# Designing a nanobody against a HEPN domain-containing protein

The target is a HEPN domain-containing protein from Hyphomicrobiales, possibly just one domain of it: MSSVTDLIALADEYFRAAQAESTGCKPGRPLSTAPFRLLCIHAIELYLNAFLRHAGEPAPAVRGLQHNLAARLQLTDRYGLVLRVKTRRHIEAVSENREYLVSRYAPEALQLSEINRLKSTLTEVRVKVVKMLARPVVIKPNDAALTASKKAKAEALA

The starting binder is a nanobody (VHH): EVQLVESGGGLVQPGGSLRLSCAASGFTFSSYFISWVRQAPGKGLEWVATILLDDSYTDYVDSVKGRFTISRDNAKKSLYLQMNSLRAEDTAVYYCARHDHKNFRFGYRGQGTLVTVSS

This is the structural model for those sequences.
Amino acid sequence: MSSVTDLIALADEYFRAAQAESTGCKPGRPLSTAPFRLLCIHAIELYLNAFLRHAGEPAPAVRGLQHNLAARLQLTDRYGLVLRVKTRRHIEAVSENREYLVSRYAPEALQLSEINRLKSTLTEVRVKVVKMLARPVVIKPNDAALTASKKAKAEALA
Amino acid sequence: EVQLVESGGGLVQPGGSLRLSCAASGFTFSSYFISWVRQAPGKGLEWVATILLDDSYTDYVDSVKGRFTISRDNAKKSLYLQMNSLRAEDTAVYYCARHDHKNFRFGYRGQGTLVTVSS
């Protein structure tokens, strides 16, 4: 099963790819945005997966959510991930409109995210998830080092 | 087999600078978040800074923001902490710590490196 660290590493690859693809988005050519949209949405999912796994959700439970970003948001609320209202509304809209499945970018497809909104949402999710993962709850000596220290102290007191 | 060996500490005057290093071995360094933590005399452990899998994200405790810079070199399996504008309250033993998400904790193994900021 992928670790939290593995999920972050994979999410970062998608984040980097999305940044590279952003220059391929052309005004007036809606289909040119498809790779960027797919990469952004998948990166968001992976960062949320990493957060949920870090918070204690088992891997099968996270897999069982499939691509449901709104369900992921509800769980992340329980564990204290705080996103701006605009970002939450955007992820809920991506989920409701099934944007990860819809590959059509015809001009009449009004259910697609604005490109700058996708950039902002991805960036915020990444920053906040990584910040929550980066600040440890507990810091301790390695168990082997702790055991050796306890043994040495006990012997000195004897 | 995991090893984290800290170095670069010493005695420095307030306002001075030091650069700490942490040499890692026995694990895939580039796959882990790594942090600096410190323990001042008579105090508990304090988290200082964390760096992601590369240098694209760093985070710091408020008391060191703008003065300390964490960095890593994955090819050399090394972590660094550049400490500028040092203050007496920065006096501590500094450890590098690897994130262990199995138990949602950071753990250290080395002896640390002592930084003393004193006139």
């Amino acid at each position: 099963m992928s670790s939290v660290t593995d999920l972050i590493a994979l999410a970062d690859e998608y984040f980097r790819a999305a940044q590279a693809e952003s220059t391929g988005c052309k005004p007036g050519r809606p289909l040119s945005t498809a790779p960027f949209r797919l990469l952004c949405i998948h990166a968001i999912e992976l960062y949320l997966n990493a957060f949920l796994r870090h918070a204690g959700e088992p891997a099968p439970a996270v897999r069982g959510l499939q691509h449901n970003l709104a369900a992921r948001l509800q769980l992340t609320d329980r564990y204290g991930l705080v996103l701006r209202v605009k970002t939450r509304r955007h992820i809920e809209a991506v989920s409701e409109n099934r944007e990860y499945l819809v590959s059509r970018y015809a001009p009449e497809a009004l259910q697609l995210s604005e490109i700058n909104r996708l950039k902002s949402t991805l960036t915020e999710v990444r920053v906040k998830v990584v910040k929550m993962l980066a600040r440890p709850v507990v810091i301790k000596p390695n168990d082997a080092a702790l055991t050796a220290s306890k043994k040495a102290k006990a012997e000195a007191l004897a | 087999e995991v090893q984290l060996v800290e170095s670069g500490g010493g005695l420095v005057q307030p306002g001075g600078s030091l650069r700490l290093s942490c040499a890692a071995s026995g694990f895939t360094f580039s796959s882990y978040f790594i942090s600096w933590v410190r323990q001042a005399p008579g105090k508990g452990l304090e988290w200082v800074a964390t760096i992601l899998l590369d240098d694209s994200y760093t985070d710091y405790v408020d008391s060191v923001k703008g003065r300390f810079t964490i960095s890593r070199d994955n090819a050399k399996k090394s972590l660094y902490l550049q400490m500028n504008s040092l203050r007496a309250e920065d006096t501590a033993v500094y450890y590098c710590a690897r994130h262990d998400h199995k138990n949602f904790r950071f753990g250290y193994r080395g002896q640390g490196t002592l930084v003393t900021v004193s006139s």

The site combines a helical face with an extended strand. The target's helices present hydrophobic residues such as Val4, Ile8, Val130, Leu133 and Ala134, alongside the charged Asp12, Arg16, Arg126 and Lys131. A loop through Pro136 leads into the strand, Val138 to Pro141. In the starting design, the binder's CDR1 and CDR2 loops lie mainly against the helices, while CDR3 and several framework residues meet the strand.

All structures and outcomes here are computed predictions, and none has been checked in the lab. Each variant is built on the current lead, the best design so far, and compared with it.

## CDR2 and its neighbours on the helical face

The first variant combines Y57F in CDR2 with H101D in CDR3, and is predicted to impair binding. In the starting design, binder Tyr57 rests against target Val130 and Lys131, and binder His101 against target Ser3 and Val4. The replacements remove a hydroxyl from one site and put a negative charge at the other, and the model can no longer place the binder reliably. Either change could be responsible, and neither is kept.

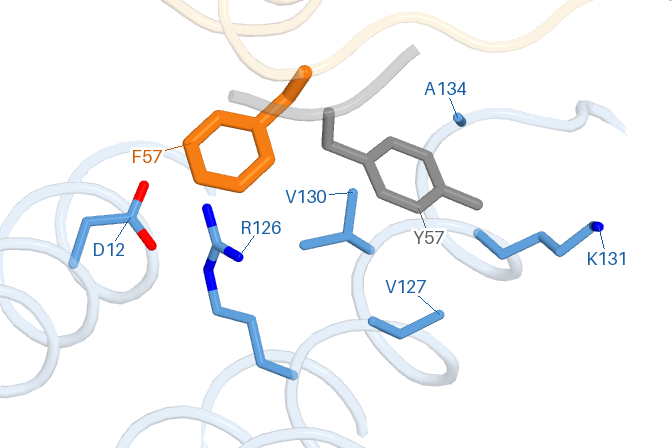
Y57F near target Arg126, Val130 and Lys131, with the old side chain gray, the new one orange and target residues blue. These views use one predicted model apiece and draw its polar contacts as dashes; the description keeps to bonds found in a majority of the models.

Y32R in CDR1 together with S56E in CDR2 is inferior by the score. Binder Tyr32 only grazes target Thr5, whereas binder Ser56 hydrogen-bonds to target Arg126. Glutamate might seem a natural partner for arginine, but it is much longer than serine and may not fit the same spot. That remains a guess, since the variant gives no dependable complex, and the starting design stays.

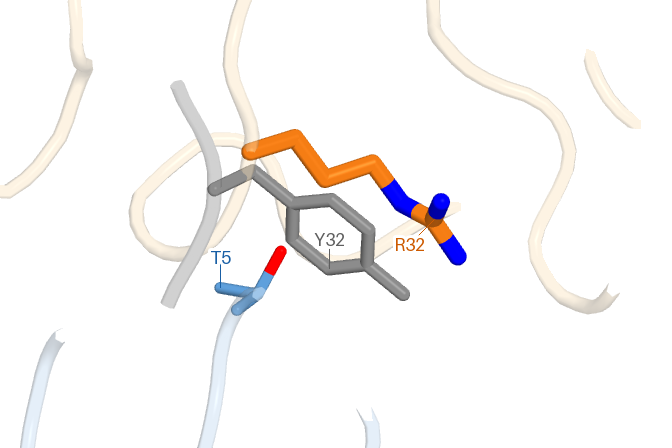
Y32R beside target Thr5.

With H101Q and F104Q, both in CDR3, predicted affinity is about the same. Binder Gln101 trades histidine's packing against target Ser3 and Val4 for a hydrogen bond to Thr5. Binder Gln104 touches target Val4 and His54, where phenylalanine touched Arg53 and His54. As the binder shifts, its Leu52 reaches target Ala134, but its Val37 leaves target Ile139 and its Phe106 loses backbone hydrogen bonds to target Val138 and Lys140. Gains and losses may simply cancel, and the pair is not adopted.

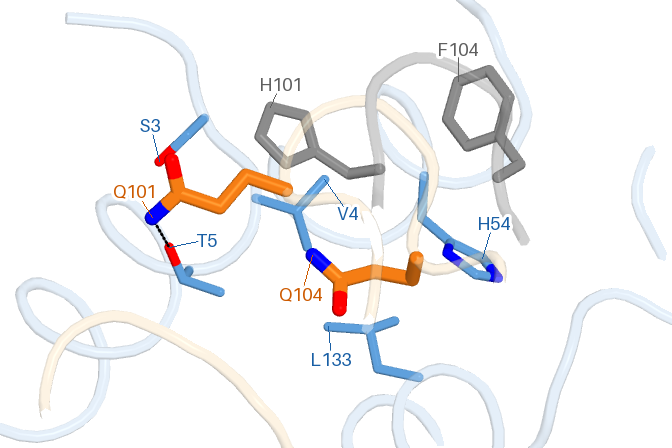
H101Q and F104Q near target Ser3, Val4, Thr5 and His54, with the old binder overlaid on the new pose.

D54Y, alone in CDR2, is expected to give a weaker binder. Binder Asp54 sits just within reach of target Arg16, and with tyrosine there the docking becomes uncertain. A plausible reading is that even a loosely placed negative charge is useful near that arginine, or that the ring is too bulky. Aspartate stays.

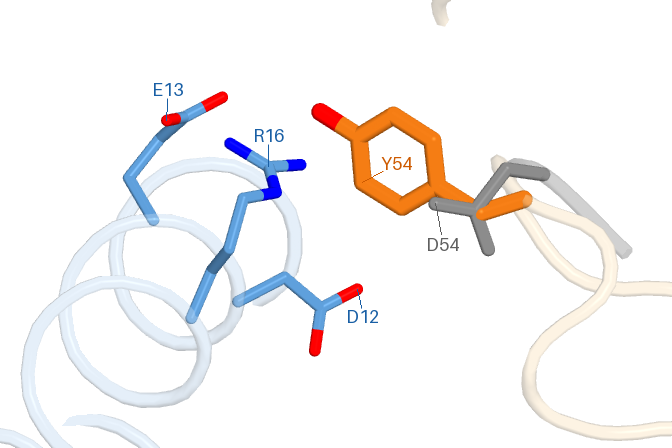
D54Y near target Asp12, Glu13 and Arg16, with the variant overlaid on the earlier pose.

Pairing L52I in CDR2 with H101V in CDR3 is predicted to improve binding. Binder Ile52 meets target Val130 just as leucine did, and binder Val101 keeps target Ser3 while letting go of Val4. The binder moves, and its Val37 and Leu45 lose target Ile139, while its Phe106 loses the backbone bond to target Val138. These contacts do not explain the gain, although the two β-branched side chains might favor a useful loop shape. This variant becomes the current lead.

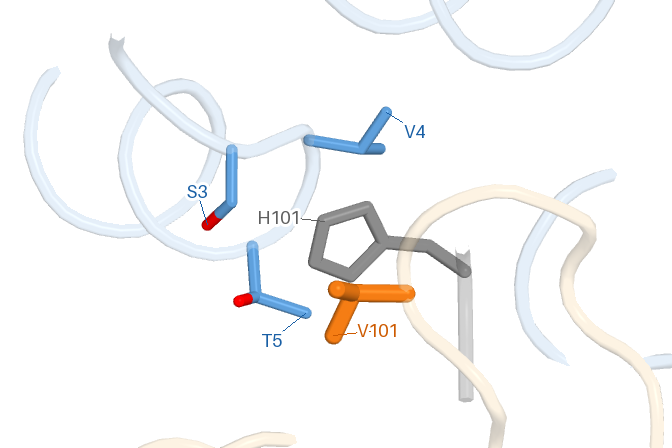
H101V beside target Ser3, Val4 and Thr5.

## Around the target's helix-to-strand junction

D59N in CDR2 plus F106M in CDR3 is far inferior by the score. In the current lead, binder Asp59 forms a salt bridge with target Arg135, and binder Phe106 lies against target Pro136. Asparagine gives up the charge, and methionine exchanges a flat ring for a flexible chain. No trustworthy pose emerges, so the blame cannot be divided, and both are discarded.

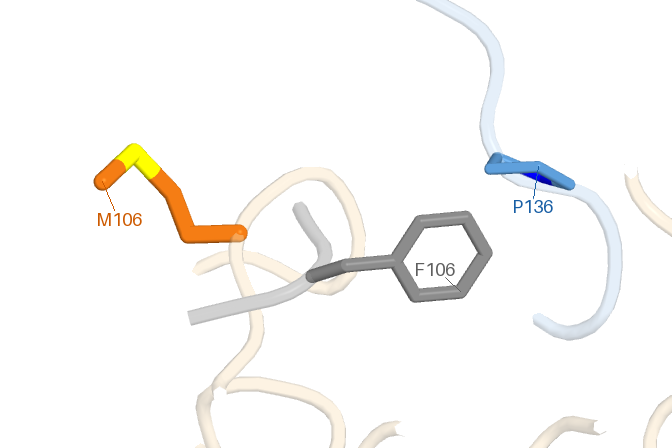
F106M beside target Pro136, with the variant overlaid on the earlier pose.

Y57F, now on its own, makes the design much less likely to bind, by the model. Phenylalanine retains the ring that binder Tyr57 lays against target Val130 and Lys131, yet the binder no longer finds a well-defined position. This isolates the hydroxyl as important, though the packing contacts do not reveal why. Tyrosine stays, a reminder that a conservative replacement can be costly.

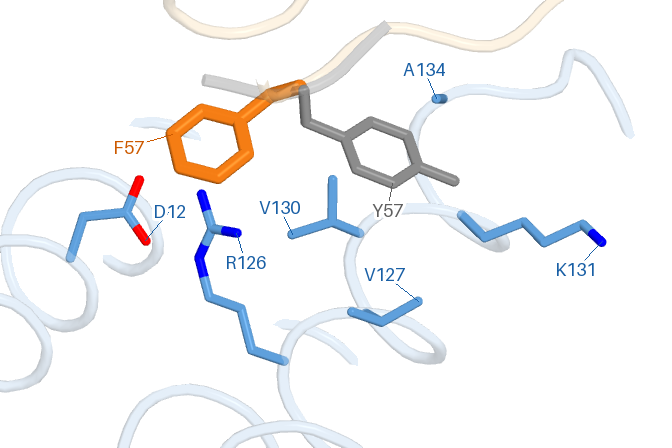
Y57F near target Asp12, Arg126, Val130 and Lys131, with the variant overlaid on the earlier pose.

R105Y in CDR3 leaves predicted affinity essentially unchanged. The pose shifts, but neither arginine nor tyrosine holds a lasting contact with the target, which is consistent with a neutral result. The current lead keeps Arg105.

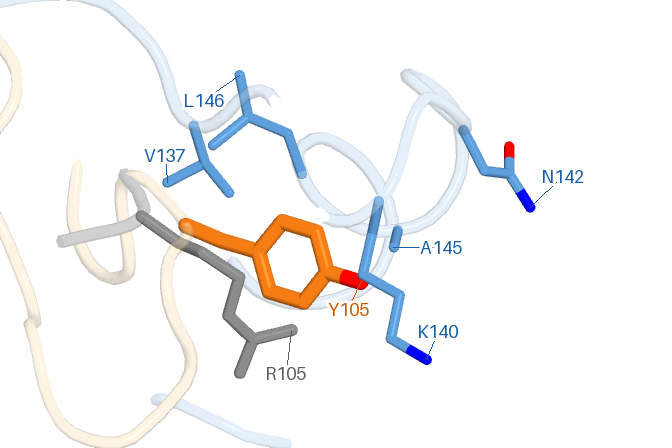
R105Y near target Val137, Lys140 and Asn142, with the old binder overlaid on the new pose.

## The helical surface from target Thr5 to Ala134

Y32T in CDR1 with L53Y in CDR2 is superior by the score. Binder Leu53 touched target Thr5 and Ala9. In the adjusted pose, Tyr53 lies against target Ala9 and Asp12 and hydrogen-bonds to the aspartate. Tyrosine suits such a boundary, offering a ring to the nonpolar surface and a hydroxyl to the carboxylate. Binder Thr32 merely brushes target Thr5, where Tyr32 had no stable contact in the current lead. Position 53 shows the clearer structural change, but its effect is not isolated, and both replacements carry forward.

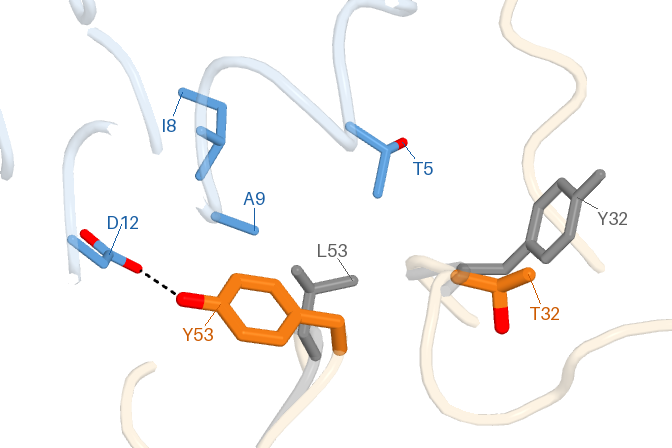
L53Y and Y32T near target Thr5, Ala9 and Asp12, with the old binder overlaid on the new pose.

Predicted affinity is higher with F33W in CDR1 and F104K in CDR3. Binder Trp33 keeps phenylalanine's contacts with target Thr5, Ile8 and Leu133, and its larger ring also reaches Ala134. Binder Phe104 lay against target His54 and Leu133, whereas Lys104 lies along His54 and Val137 and hydrogen-bonds to the His54 backbone. Lysine can do both jobs because it has a nonpolar stem and a charged tip. Binder Val101 also picks up target Val4 and Thr5. Fuller coverage of the helices probably helps, and the pair joins the current lead.

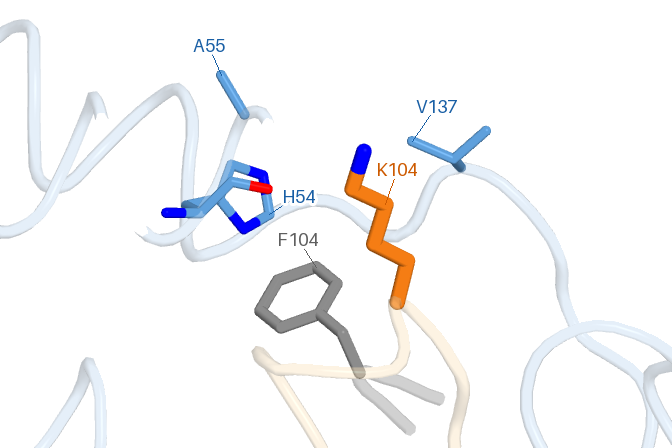
F104K near target His54, Ala55 and Val137, with the old binder overlaid on the new pose.

T50I, at the start of CDR2, is about level by the score. Binder Thr50 both touches target Ala134 and hydrogen-bonds to its backbone. Isoleucine keeps only the packing, and binder Trp47 loses touch with target Pro136. The hydrogen bond therefore looks dispensable, or is offset by the added nonpolar surface. Threonine is retained.

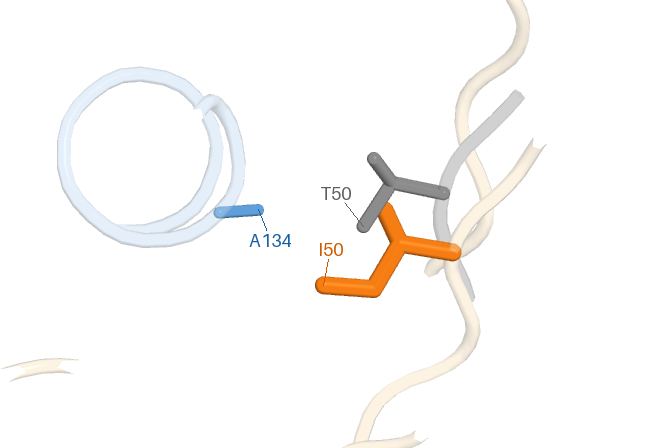
T50I beside target Ala134.

The variant with T50R and, in CDR3, N103Q is expected to be a much weaker binder. Binder Arg50 preserves both interactions with target Ala134 and adds contact with Arg135, while binder position 103 has no persistent contact before or after. Elsewhere, binder Tyr60 loses its backbone hydrogen bond to target Arg135, and binder Val101 leaves target Val4. Crowding one arginine against another is a likely cause, although an effect of Gln103 on the loop cannot be excluded. Neither is kept.

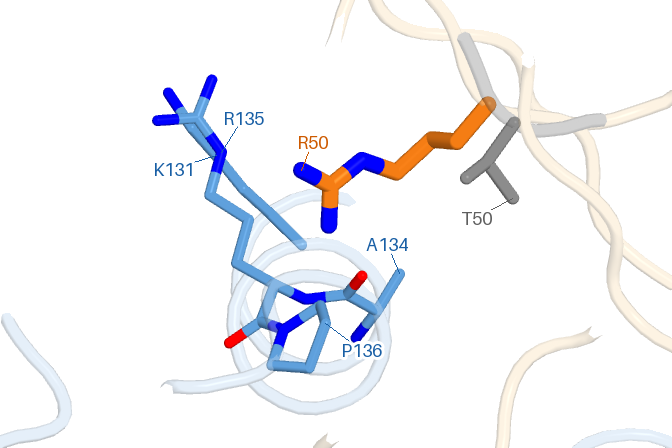
T50R among target Lys131, Ala134, Arg135 and Pro136.

## CDR3 along the target strand

R105W is predicted to improve binding. Binder Arg105 only skims target Val138 and Lys140, and tryptophan makes no consistent contact in this variant's model. The pose shifts, separating binder Leu45 from target Ile139 and binder Val101 from target Thr5, and binder Lys104 stops packing against target His54. The gain belongs to this one replacement, but the contacts do not account for it. Trp105 carries forward.

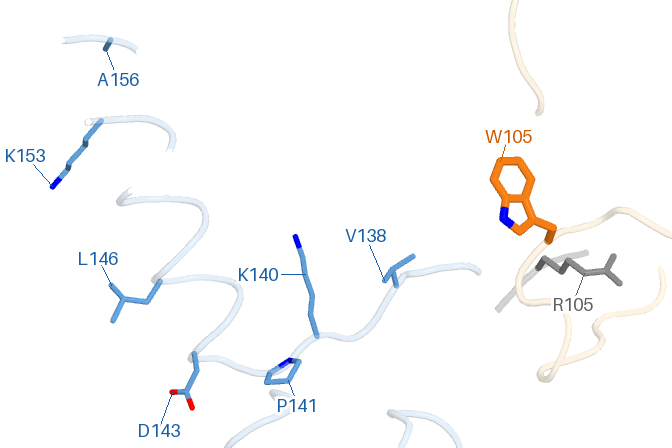
R105W near target Val138, Lys140, Pro141 and Asp143.

Adding K102D and F106I makes the design more likely to bind, by the model. Binder Lys102 had no settled partner, whereas Asp102 sits against target Ser3 and Val4 and hydrogen-bonds to the Val4 backbone. Aspartate often suits the start of a helix, where backbone NH groups are exposed. Binder Ile106 keeps phenylalanine's contact with target Pro136 and restores backbone pairing with Val138 and Lys140, in keeping with isoleucine's preference for strands.

As the binder resettles, its Val37 and Leu45 regain target Ile139 and its Val101 regains target Thr5, though its His99 loses a hydrogen bond to the backbone of target Leu133. Either replacement could drive the gain, and both enter the current lead.

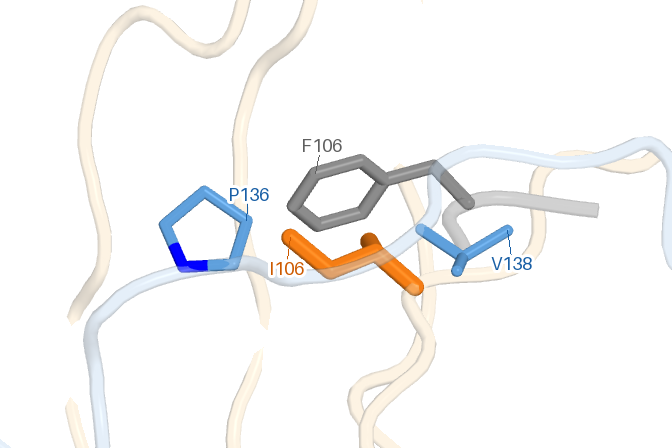
F106I beside target Pro136 and Val138, with the old binder overlaid on the new pose.

W105Y with G107D makes little difference to predicted affinity. In the current lead, binder Trp105 now rests on target Val138, Lys140 and Asn142, while Tyr105 meets Val137 instead. Binder Gly107 lightly touches target Lys140 and Asn142, and Asp107 finds no regular partner. In the shifted pose, binder Leu45 gains target Val138 and binder Ile52 gains target Val130. Against that, binder Trp33, Val37 and Val101 lose target Thr5, Ile139 and Val4, respectively, and binder Asp54 approaches the like-charged target Asp12. The rearrangement appears to balance out, and the pair is not adopted.

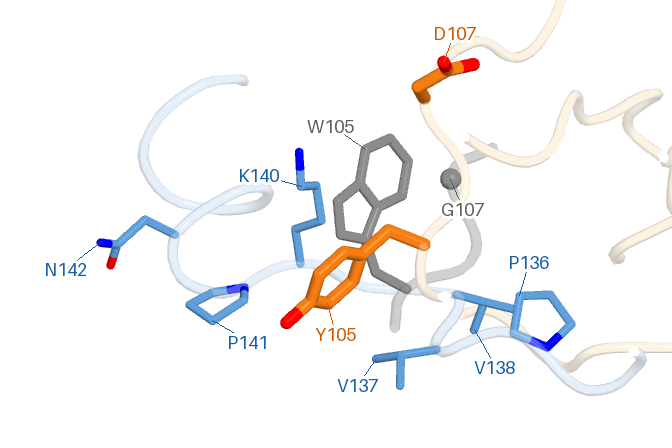
W105Y and G107D along target Val137, Val138, Lys140 and Asn142.

## What this target wants from a binder

The best design overall carries Y32T, F33W, L52I, L53Y, H101V, K102D, F104K, R105W and F106I. It is far superior to the start by the score, and its interface is modelled with confidence.

Its sequence is: EVQLVESGGGLVQPGGSLRLSCAASGFTFSSTWISWVRQAPGKGLEWVATIIYDDSYTDYVDSVKGRFTISRDNAKKSLYLQMNSLRAEDTAVYYCARHDVDNKWIGYRGQGTLVTVSS

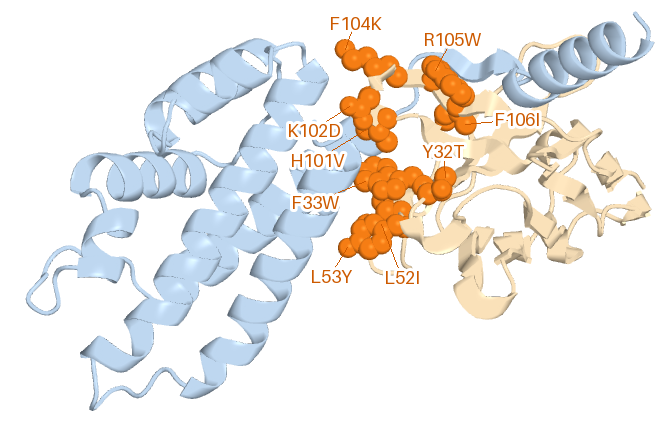
The whole final complex, with the target pale blue, the binder pale orange and side chains that differ from the start as orange spheres.

On the helices, the predictions favor aromatic packing bordered by matched polar groups. Binder Trp33 covers target Ile8, Leu133 and Ala134, binder Tyr53 bonds to target Asp12, and binder Tyr57 lies over target Val130 and Lys131. Around them, binder Asp54, Ser56 and Asp59 pair with target Arg16, Arg126 and Lys131, respectively, in the final model. Compact Val101 and Asp102 on the binder fit the helix start at target Val4.

Along the strand, they favor backbone pairing through binder Lys104, Ile106 and Tyr108, with an aromatic residue at 105 and the framework's hydrophobic Val37 and Leu45 against target Ile139. Apart from Trp105, the adopted replacements arrived in pairs, so their support is shared.

The predictions argue against removing the hydroxyl of binder Tyr57 or exchanging binder Asp54 for tyrosine. More tentatively, because these came with second replacements, they disfavor arginine at binder position 50 beside target Arg135, as well as glutamate at binder position 56, loss of the charge at 59 and methionine at 106.